# Mutating a minibinder against acylphosphatase

The target is acylphosphatase from Fructilactobacillus fructivorans.

Target sequence: MLNNQSVKITVSGLVQGVGFRYSTKEIAEHYSISGSVKNMANGNVLIIASGSKQNLDKFINEIKTSPNSFAQIQNVKVQPVKLNQHPRSFKMKI

Starting binder: SEEEEEEEDYLASLIDMIEFFEQMLKRIDKLKDPKEKKALFKKPAKQTKHMGGYGAKIKKNADKPSDEVREKFKKVYDLRQKLKELKKEAEQ

Structure prediction before any mutation:
């Protein structure tokens, strides 16, 4: 619990309209990552991810190498964040 | 509220599944080579758990499903059936 880290991940590229949020949630659940994923108005995808450092590193690597064959990742920006309350599960947001 | 977050998560999941399946259909429609079609069905779904829980979520909300949730769920079901048929055709 106290060793969990949280990051904000901003993903650009061909990442909306290709099932990216669905694929991201499945990968997050695989690595026991909690948080959320949502589409941004500018065409990017925003991910909030919490978990152990080891699992976060694996999760981030999966995002950088694309979570499905339809998405085309241009850039992945990862920023540490502090959350007031750690999420219990991973949710998709509209 | 947690209830609103759960409903939003479920609806977004259906929308993204529709998007994913529609992308598959578009690519299958453009391919002429059966080997290329077959390769699409083997793609990264292997890296993730298959969701067996969407039907259970609908059942849980059966008394109060919105029209939008019902519409999206039906579309997901129809797309899955169409993809299953196309997969069988590619395997002949």
């Amino acid at each position: 619990m106290l060793n969990n880290q949280s990051v904000k991940i901003t993903v650009s590229g061909l990442v909306q309209g290709v099932g990216f949020r669905y694929s991201t949630k499945e990968i997050a659940e695989h690595y026991s990552i909690s948080g959320s994923v949502k589409n941004m108005a500018n065409g990017n995808v925003l991910i909030i991810a919490s978990g152990s450092k080891q699992n976060l590193d694996k999760f981030i690597n999966e995002i950088k190498t694309s979570p499905n064959s339809f998405a085309q990742i241009q850039n992945v920006k990862v920023q540490p964040v502090k959350l007031n309350q750690h999420p219990r599960s991973f949710k998709m947001k509209i | 509220s947690e209830e609103e977050e759960e409903e939003e998560d479920y609806l977004a999941s259906l929308i993204d599944m529709i998007e994913f399946f529609e992308q598959m259909l578009k690519r299958i429609d453009k391919l002429k080579d059966p080997k290329e079609k077959k390769a699409l069905f083997k793609k990264p779904a292997k890296q993730t758990k298959h969701m067996g829980g969407y039907g259970a979520k609908i059942k849980k909300n059966a008394d109060k499903p919105s029209d939008e949730v019902r519409e999206k769920f039906k579309k997901v079901y129809d797309l899955r059936q169409k993809l299953k048929e196309l997969k069988k055709e590619a395997e002949q």

Every structure and binding effect described here is predicted by computation, not measured.

## The binder's first helix

Problem 1. The starting design, our first parent, has no reliable placement on the target, so its contacts are unknown. What do E5T and D16N do?

Solution. Predicted binding is reduced, and the parent stays. Removing these negative charges leaves the placement uncertain, with no contacts to explain the result.

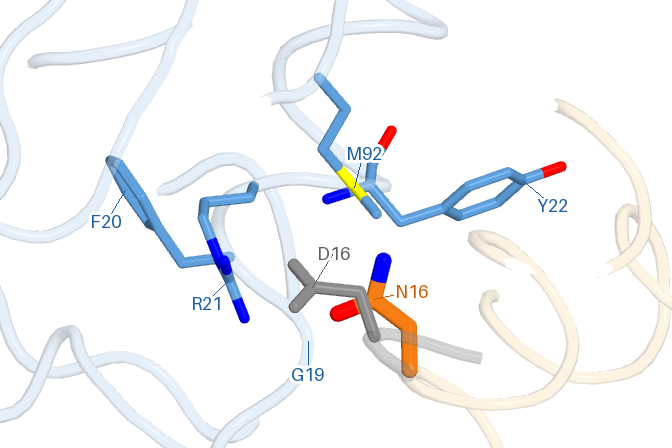
D16N near target G19, R21, Y22 and M92, with the old side chain gray, the new one orange and target residues blue. Here and below, any dashes link polar atoms that lie close in one sampled model; only those that persist from model to model count as bonds in the text.

Problem 2. Binder E5 and E8 likewise have no known partners. How do E5P and E8Q fare?

Solution. The pair is predicted to be harmful and is dropped. Placement remains uncertain. Proline can disturb a helix, but neither mutation can be singled out.

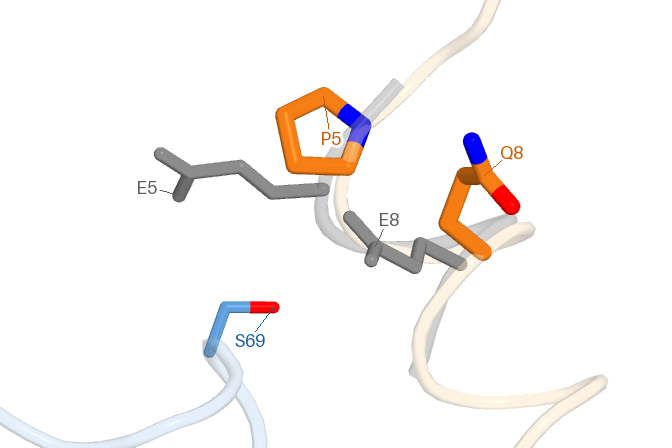
E8Q and E5P with target S69, the old binder laid onto the new pose.

Problem 3. What if E8N shortens and neutralizes that unplaced glutamate on its own?

Solution. This mutant is predicted to bind worse and is discarded. It still lacks a dependable position; asparagine's low helix propensity may contribute.

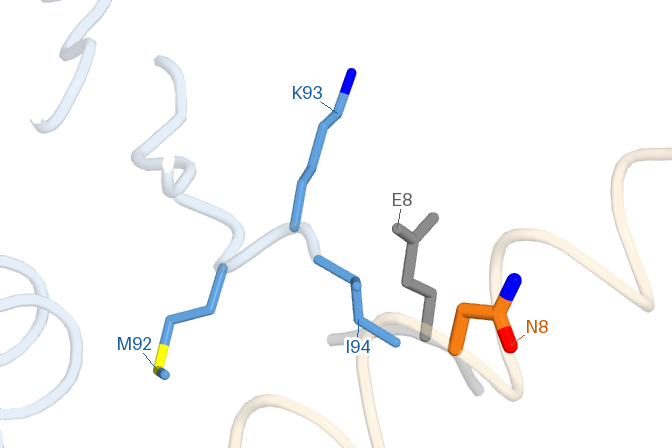
E8N with target M92, K93 and I94.

## Across the first and second helices

Problem 4. R27H in helix 1 and H50S in helix 2 also replace residues without known contacts. What follows?

Solution. Predicted binding is improved, making this the parent. The binder now has a credible placement: its H27 rests against target F70, and its S50 grazes target Y22 and E26. Smaller side chains may let the helices settle beside these aromatic rings, though the credit is shared.

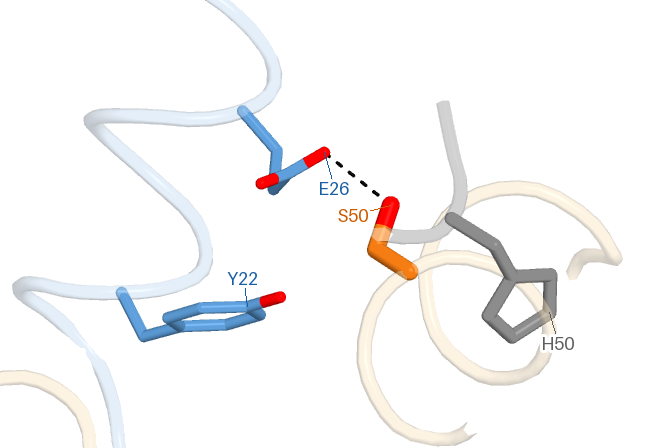
H50S with target Y22 and E26.

Problem 5. Binder D9 forms a salt bridge with target K25, lies against K91 and hydrogen-bonds to the M92 backbone. What does D9E do?

Solution. It is predicted to impair binding, so D9 stays. The placement becomes unreliable. Since the charge is the same, the extra length may misalign those contacts.

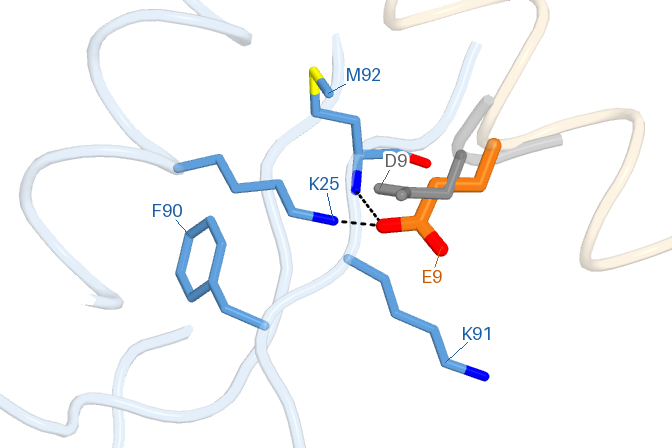
D9E with target K25, F90, K91 and M92.

Problem 6. Binder S13 sits against target Y22. What is the effect of S13I?

Solution. Predicted binding is sharply reduced, and the step is rejected. No dependable placement remains. This particular parent may not accommodate the bulkier, branched side chain.

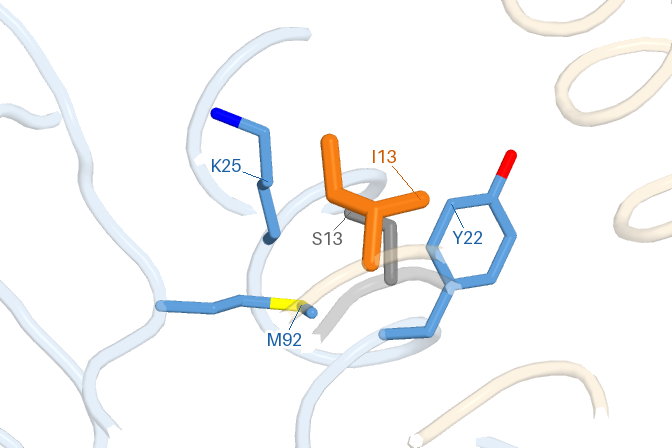
S13I with target Y22, K25 and M92.

Problem 7. Binder E5 and E6 form salt bridges with target K93 and K91, respectively, while binder K46 brushes target I27 and E62. How do E5D, E6D and K46I fare?

Solution. The mutant is predicted to bind far worse and is dropped. Its position becomes uncertain. Shorter acids might miss the lysines, but K46I could also be responsible.

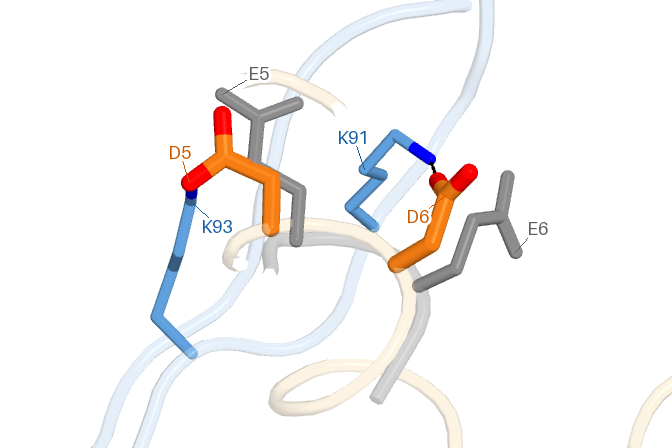
E5D and E6D with target K91 and K93.

## The third helix and the central face

Problem 8. Binder R80, in helix 3, has no lasting contact with the target. Does R80Q matter?

Solution. It is predicted to be harmful, so R80 stays. The binder loses its reliable placement, which interface contacts do not explain.

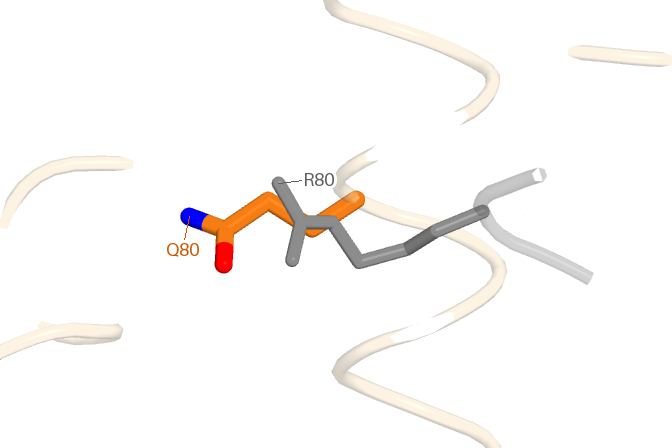
R80Q, with no target residue near enough to draw.

Problem 9. Binder E19 lies against target G17 and V18 and hydrogen-bonds to the G19 backbone. Binder Q23 touches target V18 and F70, and binder Y54 skims target Y22. What do E19G, Q23A and Y54D do?

Solution. Together they are predicted to improve binding and are carried forward. Binder G19 only grazes the target's G17–G19 loop, A23 keeps the contact with F70, and D54 has no steady partner. Trimming bulk may let helix 1 seat better, although no mutation is isolated.

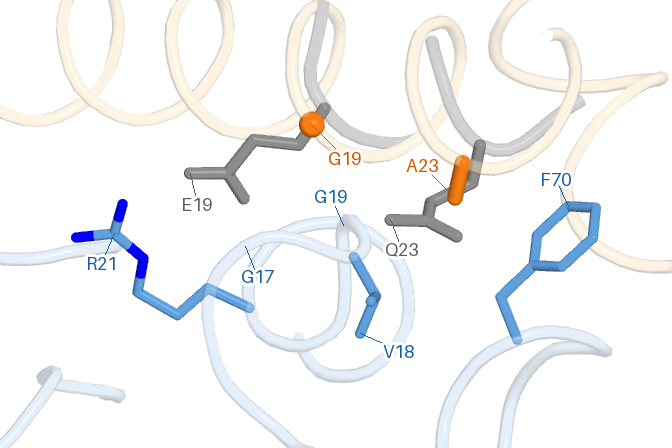
E19G and Q23A with target G17, V18, G19, R21 and F70.

Problem 10. Binder G52, in helix 2, makes no consistent target contact. What does G52A do?

Solution. Predicted binding is reduced, and glycine stays. A52 finds no partner either. Alanine usually favors helices, and the contacts leave this result unexplained.

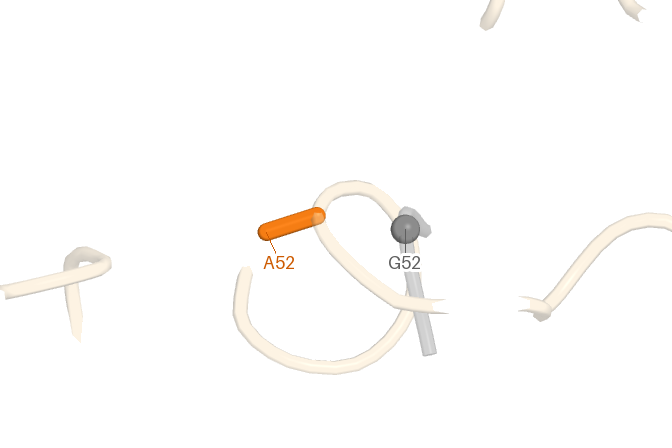
G52A, with no target residue within drawing range.

## The target's C-terminus and F70 loop

Problem 11. Binder E8 rests against target K93 and I94 and hydrogen-bonds to the I94 backbone. What follows from E8R?

Solution. The mutant is predicted to bind much worse and is discarded. Its placement is unreliable. Reversing the charge beside K93 plausibly adds repulsion and disrupts the hydrogen bond.

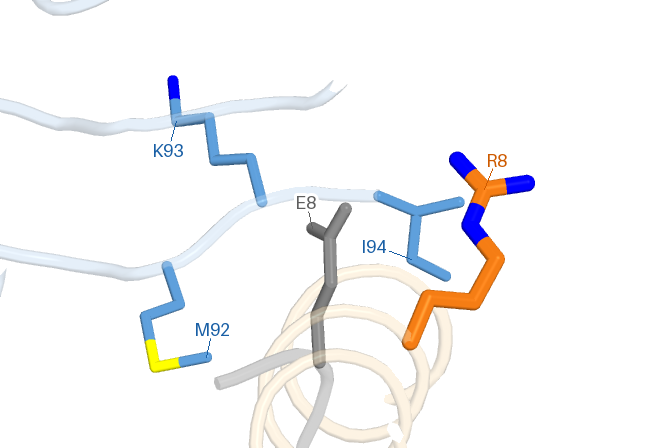
E8R with target M92, K93 and I94.

Problem 12. Binder P44, within helix 2, has no steady target partner. How does P44N fare?

Solution. Predicted binding is greatly improved, giving a new parent. N44 hydrogen-bonds to target S69 and lies against F70, while the backbone of binder S50 gains a hydrogen bond to target Y22. The short amide seems to fit this loop, and removing proline may also relax the helix.

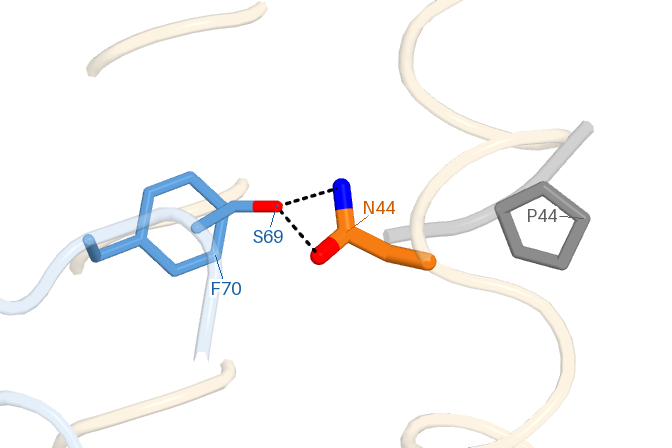
P44N with target S69 and F70.

Problem 13. Binder E6 pairs with target K91, and binder M24 touches target F70. Binder D16 lies against target G19 and R21, hydrogen-bonds to the R21 and Y22 backbone, and forms a salt bridge with R21. What do E6N, D16E and M24Q do?

Solution. They are predicted to be very harmful and are dropped. N6 keeps only a hydrogen bond to K91, and Q24 still touches F70. E16 retains its salt bridge, but its backbone partners shift to target F20 and R21. Binder Q47 gains hydrogen bonds to target S69, while binder S13 and F20 lose target M92 and N68, respectively. The longer acid may displace helix 1, or polar Q24 may suit F70 poorly.

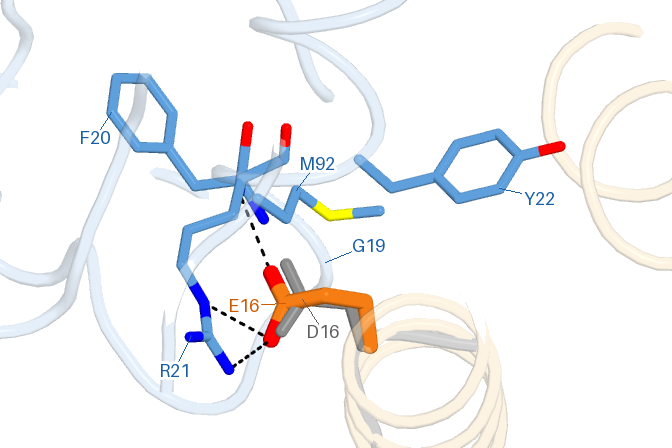
D16E with target G19, F20, R21, Y22 and M92.

## Around target Y22, M92 and F70

Problem 14. Binder E6 forms a salt bridge with target K91, and binder S13 touches target Y22 and M92. Binder Q47 hydrogen-bonds to target S23 and the P67 backbone and rests against N68. How do E6Q, S13I and Q47L fare?

Solution. This combination is predicted to bind better and becomes the parent. Q6 lets go of K91, I13 keeps Y22 and M92, and L47 moves against Y22. Binder D16, L40 and S50 gain packing with target M92, F70 and Y22, respectively, while binder E8 loses K93 and D9 loses K25 and K91. Nonpolar cover of Y22 may outweigh the lost polar contacts. S13I alone was predicted to be very harmful in step 6, so its effect apparently depends on the surrounding mutations.

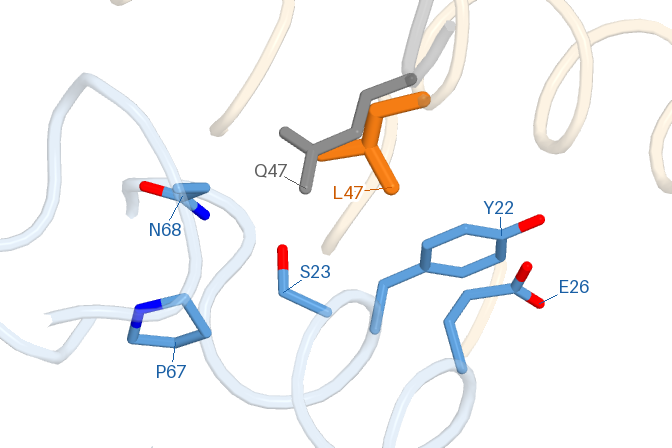
Q47L with target Y22, S23, E26, P67 and N68.

Problem 15. Binder L11, A12 and A23 touch target I94, M92 and F70, respectively. What do L11Q, A12L and A23H do?

Solution. Predicted binding is essentially unchanged, and the parent stays. Q11 loses I94, L12 spans target M92 through I94, and H23 adds target V18. Binder L40 and N44 no longer rest against F70, so gains and losses may cancel.

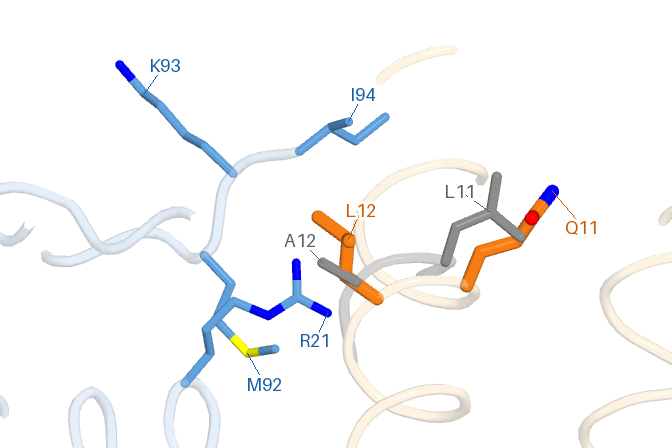
A12L and L11Q with target R21, M92, K93 and I94.

Problem 16. Binder F20 lies against target N68 and F70, while binder N44 hydrogen-bonds to target S69 and touches F70. What follows from F20L and N44Q?

Solution. The pair is predicted to impair binding severely and is rejected. L20 keeps F70 but trades N68 for V18 and a backbone hydrogen bond with target G17. Q44 loses S69 and only skims F70. Binder E8 and D9 regain contacts with target K93, K25 and M92, but binder D16 loses its hydrogen bonds to the R21 and Y22 backbone and its packing with Y22. Either mutation could have shifted the binder.

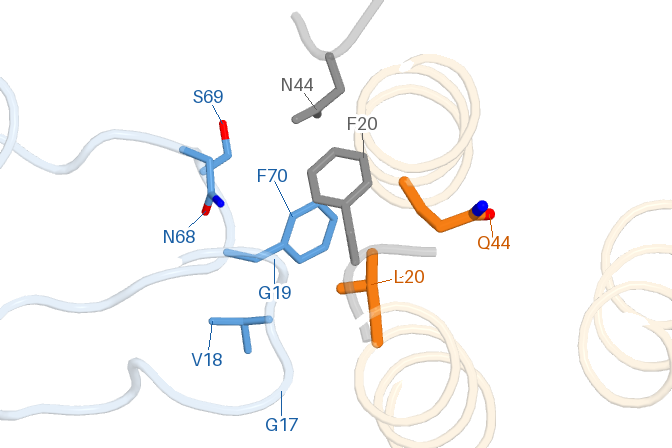
F20L and N44Q with target G17, V18, G19, N68, S69 and F70.

## The whole interface

The best design comes from step 14 and carries E6Q, S13I, E19G, Q23A, R27H, P44N, Q47L, H50S and Y54D. It is predicted to bind far better than the start, with a confidently modelled interface.

Final binder: SEEEEQEEDYLAILIDMIGFFEAMLKHIDKLKDPKEKKALFKKNAKLTKSMGGDGAKIKKNADKPSDEVREKFKKVYDLRQKLKELKKEAEQ

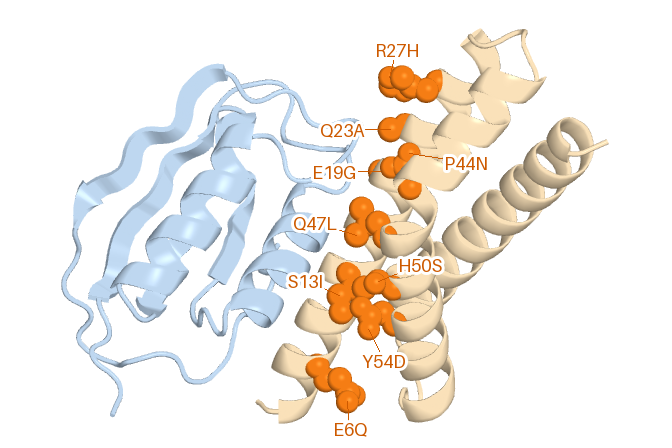
The final complex, with the target pale blue, the binder pale orange and side chains that differ from the start as orange spheres.

The predictions favor largely nonpolar cover for two target rings. F70 is surrounded by binder F20, A23, M24, H27, L40 and N44. Y22 is covered by binder I13, L47, S50, M51 and D54. At the target's C-terminus, binder A12 and I13 meet M92, and L11 meets I94.

They also favor well-placed polar anchors: a short amide at binder position 44 for target S69, aspartate at 16 for R21 and the R21–Y22 backbone, and glutamate at 8 for the I94 backbone. Binder S50 hydrogen-bonds to target E26, and D54 pairs with K25, though it sits near the like-charged E26. Small residues at binder positions 19 and 23 suit the modelled fit.

The predictions argue against arginine or asparagine at binder position 8, proline at 44, and the off-interface mutations G52A and R80Q. Lengthening D16 or N44, shrinking F20 or making M24 polar also looks risky, although each was tested only alongside other mutations.